Interviewer: The target is the Replication protein A 14 kDa subunit from Clupeocephala: MFLPRTRGKKTHSQQRNMSGVFESPKPRINASMLSQHVNRPVCLTGRVEKVHPSGKSFTLTDGEGKTVSVELNDPLDEELSGIVEVVGMVSNKGAVMATAYTALREEKIPFDLELYNEALKVVHDFPQYYPFQ

The starting antibody Fv, with heavy (HC) and light (LC) chains each numbered sequentially, is: VH: EVQLQESGPSLVKPSQTLSLTCSVTGDSDFIFTVSWIRKFPGNKLEYMGYIGSAEFIFYHPSLKSRISITRDTSKNQYYLQLNSVTTEDTATYYCASDFEAVWGAGTTVTVSS VL: DIVLTQSPATLSVTPGDSVSLSCRASQSVDNFLHWYQQKSHESPRLLIKYATTLESGIPSRFSGSGSGTDFTLSINSVETEDFGMYFCQQNYGRPDTFGGGTKLEIK

The predicted pose of the binder on its target:
Amino acid sequence: MFLPRTRGKKTHSQQRNMSGVFESPKPRINASMLSQHVNRPVCLTGRVEKVHPSGKSFTLTDGEGKTVSVELNDPLDEELSGIVEVVGMVSNKGAVMATAYTALREEKIPFDLELYNEALKVVHDFPQYYPFQ
Amino acid sequence: EVQLQESGPSLVKPSQTLSLTCSVTGDSDFIFTVSWIRKFPGNKLEYMGYIGSAEFIFYHPSLKSRISITRDTSKNQYYLQLNSVTTEDTATYYCASDFEAVWGAGTTVTVSS
Amino acid sequence: DIVLTQSPATLSVTPGDSVSLSCRASQSVDNFLHWYQQKSHESPRLLIKYATTLESGIPSRFSGSGSGTDFTLSINSVETEDFGMYFCQQNYGRPDTFGGGTKLEIK
């Protein structure tokens, strides 16, 4: 069941993270950009493919169809599916060591990962025009 | 639940190619990074390289000209190839996964004429 | 390469003693420093990840501290099964590197 926004149907996000006072700016990336952000915080959006039975890891597939492993400190305490936004540090082996995640809920219009991915490429190719990285 | 096991020759002659296989059993759907590490006589550990998700591959610079790490996901197997070996490549070879939390038993390779 | 220097090379103790093992990095590795135990004829066993986080299944007598360049593995009340080699490893830089190890042996 989707939770509505204030005056109409809208996507609600559910975020779980450890308590933190300050978070570094986190560029939005796809899997092909991981190697450029090793040991740095990123924001990665993708579709959940598999969740480990322990709940301590899962995989995301991005808008280019590339799969990325996500590792958690604490096990998931509920089912995770659909489109998820993950904030975390990129390991030197290409996984995202998550500090937070948010499940996006799709209501009327499904989230278009492929379009999102094309927008990411534009933002990263022309940083002088897109200061919100 | 995940188990890794190295296999391959225990003896290789100088100038030949060392080929090792890491076989993964158990919950292999959740293995995305396999690393190769070797331990020399005298207990020195060397990180040789890895293959990860999104084709994230790395080779130790000192080995880059002669090492290859590949995989066959249909067989749940990972491969190490080291060309032009010398006696200095004598070591115990390990594969490891999950950020080196899961290690194979290791296989000892001697390079000798 | 980031060099990890472990000290002491050998530490002789009696079961029940508490000990600390040192690992110093040649440059900052932030918290990307991990600790392993390796007993004779066994594969390395991950104890501590990211300087301070105890790996699942590892006894609570093991703890890690430090960040940047100076790191410590502590064992509170050493047990007979704890004797063996201990290695630190960093995965901040490329290549990953290991320290030379500390041998924990019975006195």

Designer: The structures and binding effects described here, however plausible, are computed rather than measured.

Interviewer: Would HC F99->Y with LC Y92->F disrupt binding?

Designer: Yes, predicted binding weakens, so the starting design stays the baseline. HC F99 rests against target E71 and A95. Tyrosine keeps E71, trades A95 for K93 and hydrogen-bonds to target S91. LC F92 holds target N39 just as the tyrosine does. These contacts don't explain the loss.

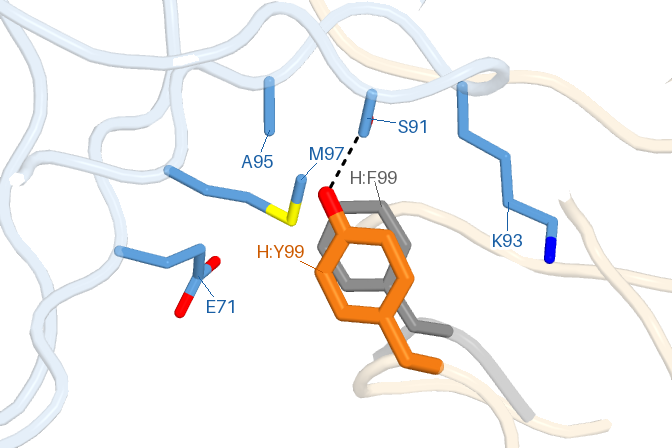
HC F99->Y near target E71, S91, K93 and A95, with the old side chain gray, the new one orange and target residues blue. These views use one predicted model apiece and draw its polar contacts as dashes; the text counts only contacts that most of the models share.

Interviewer: Does HC F30->V with HC F56->N leave binding unchanged?

Designer: No, computed binding falls sharply. In the baseline, HC F30 lies along target K50 through P53, while HC F56 covers target L34, S35 and N92 through G94. The mutant cannot be placed reliably, so its contacts are unknown, but removing two broad rings plausibly costs too much packing.

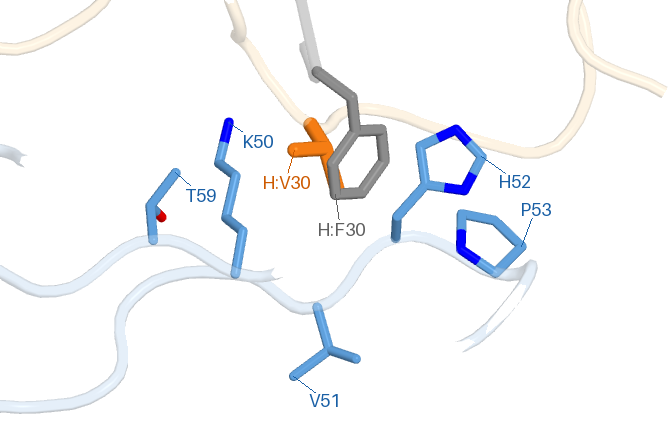
HC F30->V beside target K50, V51, H52 and P53.

Interviewer: Does HC F30->H with LC G93->H undermine what the baseline does well?

Designer: Yes, it is predicted to bind less well, again without a dependable pose. Histidine offers a more polar ring to target K50 through P53, and adds bulk where LC G93 only grazes target N92. Either replacement could be responsible.

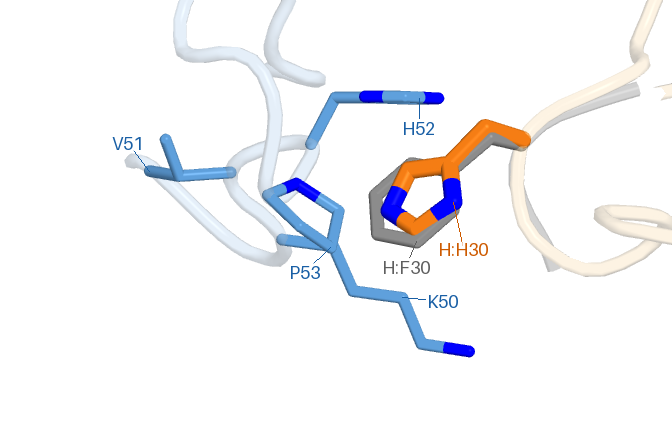
HC F30->H with target K50 through P53.

Interviewer: If the baseline acquires HC F32->H and LC N91->V, which way would binding move?

Designer: Upward, by prediction, and this mutant becomes the baseline. HC F32 touches target T59 and S69, whereas histidine keeps only T59. LC V91 retains the bond to target N92, which uses the binder's backbone, and HC Y47 loses its hydrogen bond to target K93. Histidine may suit the polar surface, but the contacts give no clear reason for the gain.

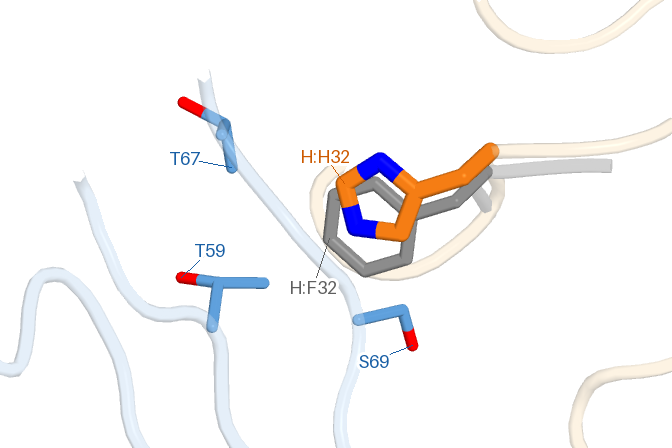
HC F32->H near target T59, T67 and S69.

Interviewer: State how LC F32->G with LC V91->N alters the interaction.

Designer: The modelled interaction is about as strong, so neither is kept. Glycine gives up the ring's contact with target N39. Restoring asparagine preserves the backbone bond to target N92. Elsewhere, HC Y47 regains its bond to target K93 and HC F99 loses contact with target H52. The LC F32 ring seems dispensable here, unless the changes offset each other.

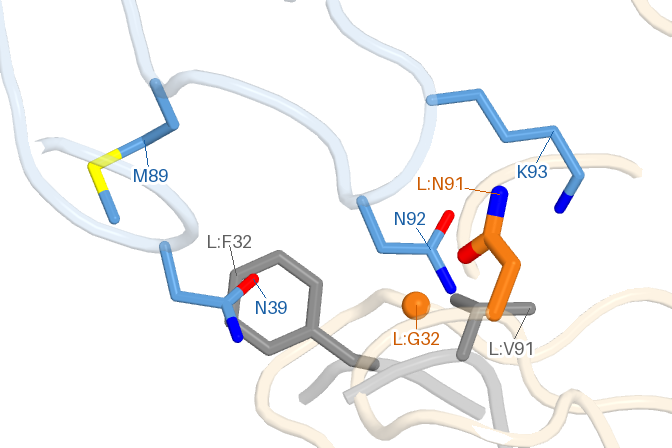
LC V91->N and LC F32->G with target N39, M89, N92 and K93.

Interviewer: After HC D27->T and LC F32->P, how well does the antibody bind?

Designer: About as well as before, the prediction says, and the baseline stands. The HC D27 hydrogen bond to target H52 and the LC F32 contact with target N39 both vanish, while HC S53 picks up target V38's distant sequence neighbour V68. Neither lost contact appears essential.

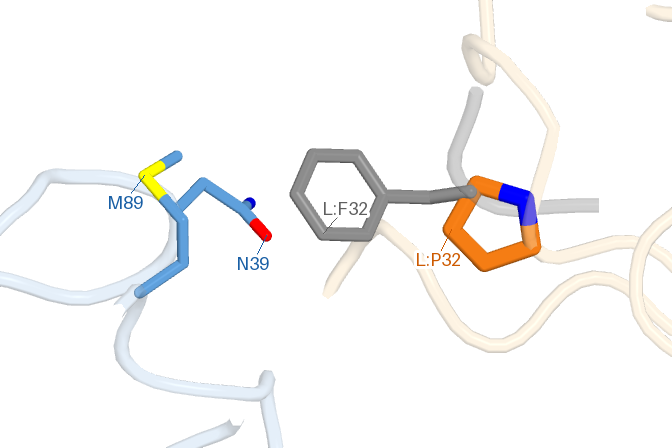
LC F32->P near target N39 and M89.

Interviewer: Would HC S53->I with LC Y92->W disrupt binding?

Designer: No, it enhances predicted binding, and both are carried forward. HC S53 has no lasting contact in this baseline, whereas isoleucine sits against target strand residues T67 and S69. LC W92 keeps the backbone bond and packing with target N39 and also reaches target M89, as does LC F32. Extra nonpolar surface probably helps, though the credit can't be divided.

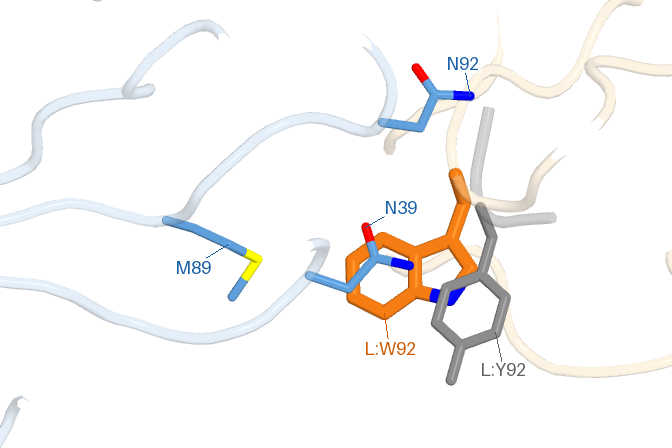
LC Y92->W beside target N39, M89 and N92.

Interviewer: Does HC A54->E with HC F56->W leave binding unchanged?

Designer: No, computed binding goes up, giving a new baseline. HC A54 hardly reaches target T67, but the longer glutamate lies against K66 and T67 and hydrogen-bonds to the T67 backbone. HC W56 keeps target L34, S35, K93 and G94, and its larger ring adds hydrophobic V38. Together they apparently outweigh the lost salt bridges from HC D29 to target K50 and from HC D98 to target K93.

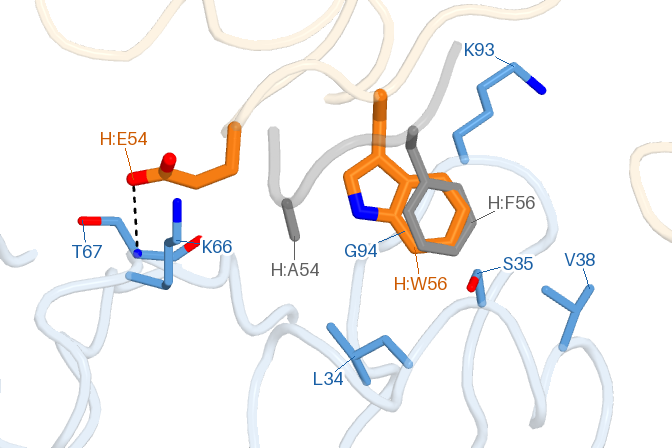
HC F56->W and HC A54->E among target L34, S35, V38, K66, T67, K93 and G94.

Interviewer: Does HC T33->E with LC D30->E undermine the baseline?

Designer: Yes, binding is expected to suffer, so both are dropped. HC T33 leans on target K93, and glutamate loses that contact instead of forming a salt bridge. LC E30 loses the aspartate's faint touch on target M89. The HC Y50 bond to target N92 also goes, along with packing on target T59 and T67, which suggests a wider disturbance.

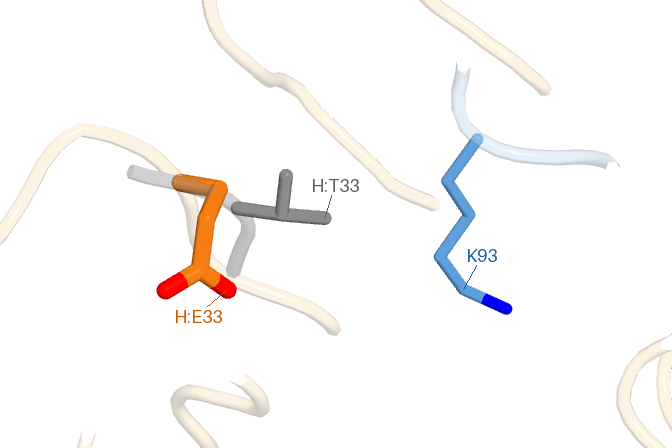
HC T33->E next to target K93.

Interviewer: Suppose the baseline acquires HC T33->N and HC Y50->V. Where does binding go?

Designer: Probably nowhere; the prediction is flat and the baseline stays. Both original residues press against target K93, and HC Y50 also bonds to the target N92 backbone. Their replacements merely brush K93. The returning salt bridge between HC D29 and target K50 may help compensate.

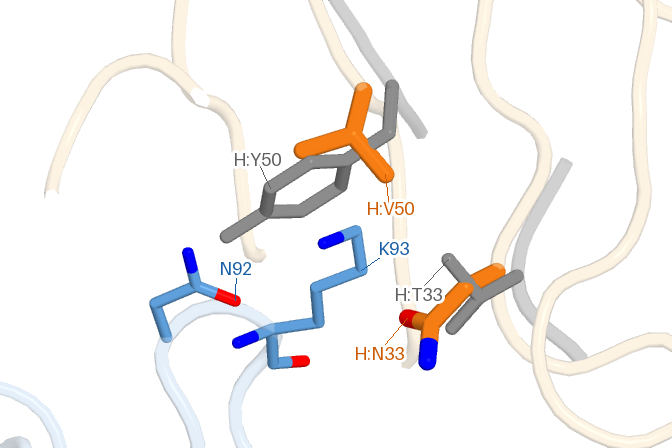
HC Y50->V and HC T33->N near target N92 and K93.

Interviewer: How does HC E54->N with LC D96->E alter the interaction?

Designer: It is diminished in the model, so neither stays. HC N54 keeps the bond to the target T67 backbone but loses the packing on K66 and T67. LC E96, like aspartate, hydrogen-bonds to target N92 and forms a salt bridge with K93. The shorter, neutral residue at HC 54 is a plausible cause, though extra length at LC 96 could also matter.

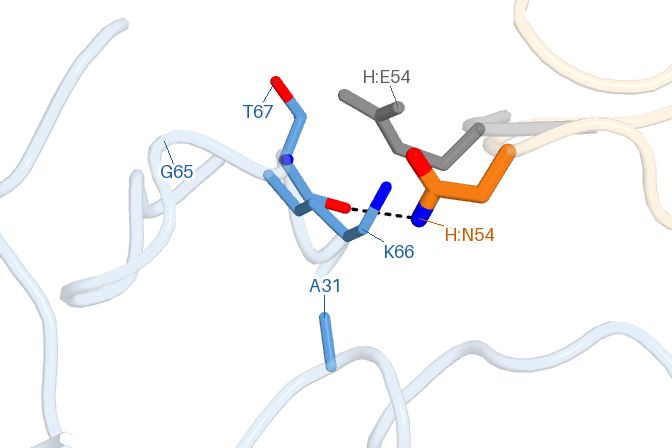
HC E54->N beside target G65, K66 and T67.

Interviewer: After HC F30->M and HC Y50->F, how well does it bind?

Designer: Predicted binding is much the same, and the baseline holds. Methionine keeps target K50 and H52 while exchanging V51 and P53 for F58, so a flexible hydrophobic chain seems an adequate stand-in. HC F50 still meets target K93 but lacks the hydroxyl for the bond to N92, and HC D98 regains its salt bridge to K93.

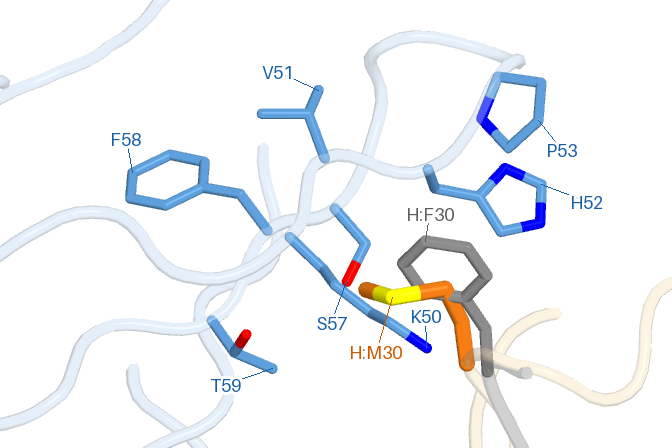
HC F30->M with target K50 through P53 and F58.

Interviewer: Would LC T53->N with LC G93->L disrupt binding?

Designer: Yes, the predicted loss is large, and both are discarded. LC T53 hydrogen-bonds to target N73, and the LC G93 backbone to target N92. Both bonds fade to glancing contacts, and HC F30 and HC H32 lose packing too. Glycine may allow a loop shape that leucine cannot, but this mutant doesn't separate the two replacements.

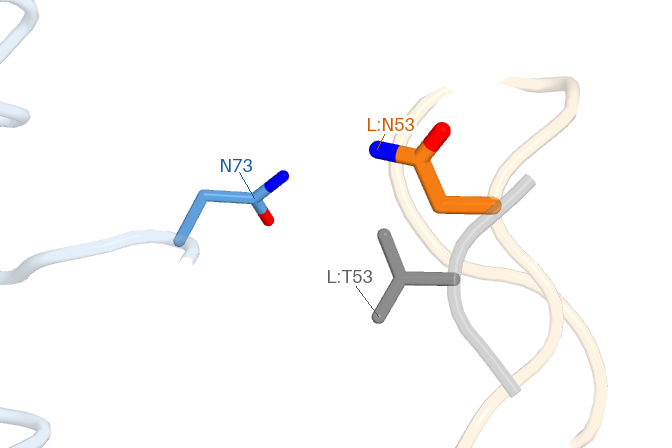
LC T53->N near target N73.

Interviewer: Does HC Y50->F with HC F99->L leave binding unchanged?

Designer: Yes, it is roughly unchanged as computed, so neither is adopted. HC F50 again keeps target K93 and loses the bond to N92. HC L99 gives up target H52, retains K56, S57 and E71, and bonds to K56 through its own backbone. Added salt bridges to target K50, K56 and K93 bring no net gain.

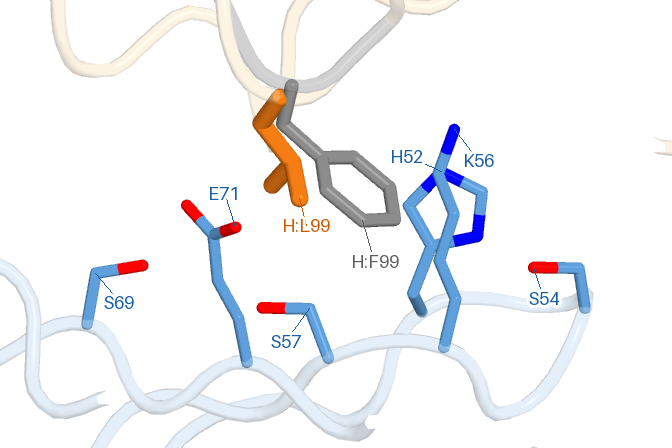
HC F99->L among target H52, K56, S57 and E71.

Interviewer: Which design is best overall?

Designer: The one carrying HC F32->H, S53->I, A54->E and F56->W with LC N91->V and Y92->W. It has a confidently modelled interface and is predicted to bind far better than the start: VH: EVQLQESGPSLVKPSQTLSLTCSVTGDSDFIHTVSWIRKFPGNKLEYMGYIGIEEWIFYHPSLKSRISITRDTSKNQYYLQLNSVTTEDTATYYCASDFEAVWGAGTTVTVSS VL: DIVLTQSPATLSVTPGDSVSLSCRASQSVDNFLHWYQQKSHESPRLLIKYATTLESGIPSRFSGSGSGTDFTLSINSVETEDFGMYFCQQVWGRPDTFGGGTKLEIK

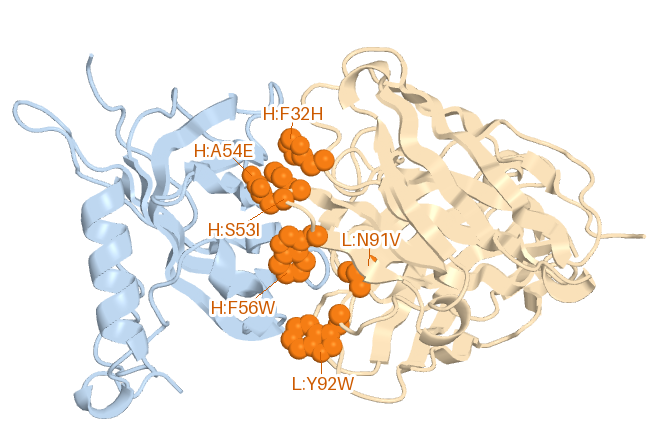
The whole final complex, with the target pale blue, the binder pale orange and side chains that differ from the start as orange spheres.

Interviewer: What does this target want from a binder?

Designer: The predictions favor broad packing, though every replacement comes paired, so single preferences are inferences. They favor tryptophan at HC 56 over target L34, S35, V38, K93 and G94, and at LC 92 against target N39. Around target K66 and T67, they favor isoleucine at HC 53 and glutamate at HC 54. Sizeable hydrophobic residues suit HC 30, near target K50 through P53, and HC 99, near target K56 and E71. Histidine at HC 32 sits well on target T59.

At target N92 and K93, the favored design keeps backbone bonds from LC V91 and G93 and a salt bridge from LC D96, with LC T53 bonding to target N73. HC 50 and LC 32 look tolerant. The predictions argue against shrinking HC 30 and HC 56 together, adding bulk at LC 93, placing glutamate at HC 33, or assuming that more salt bridges mean tighter binding.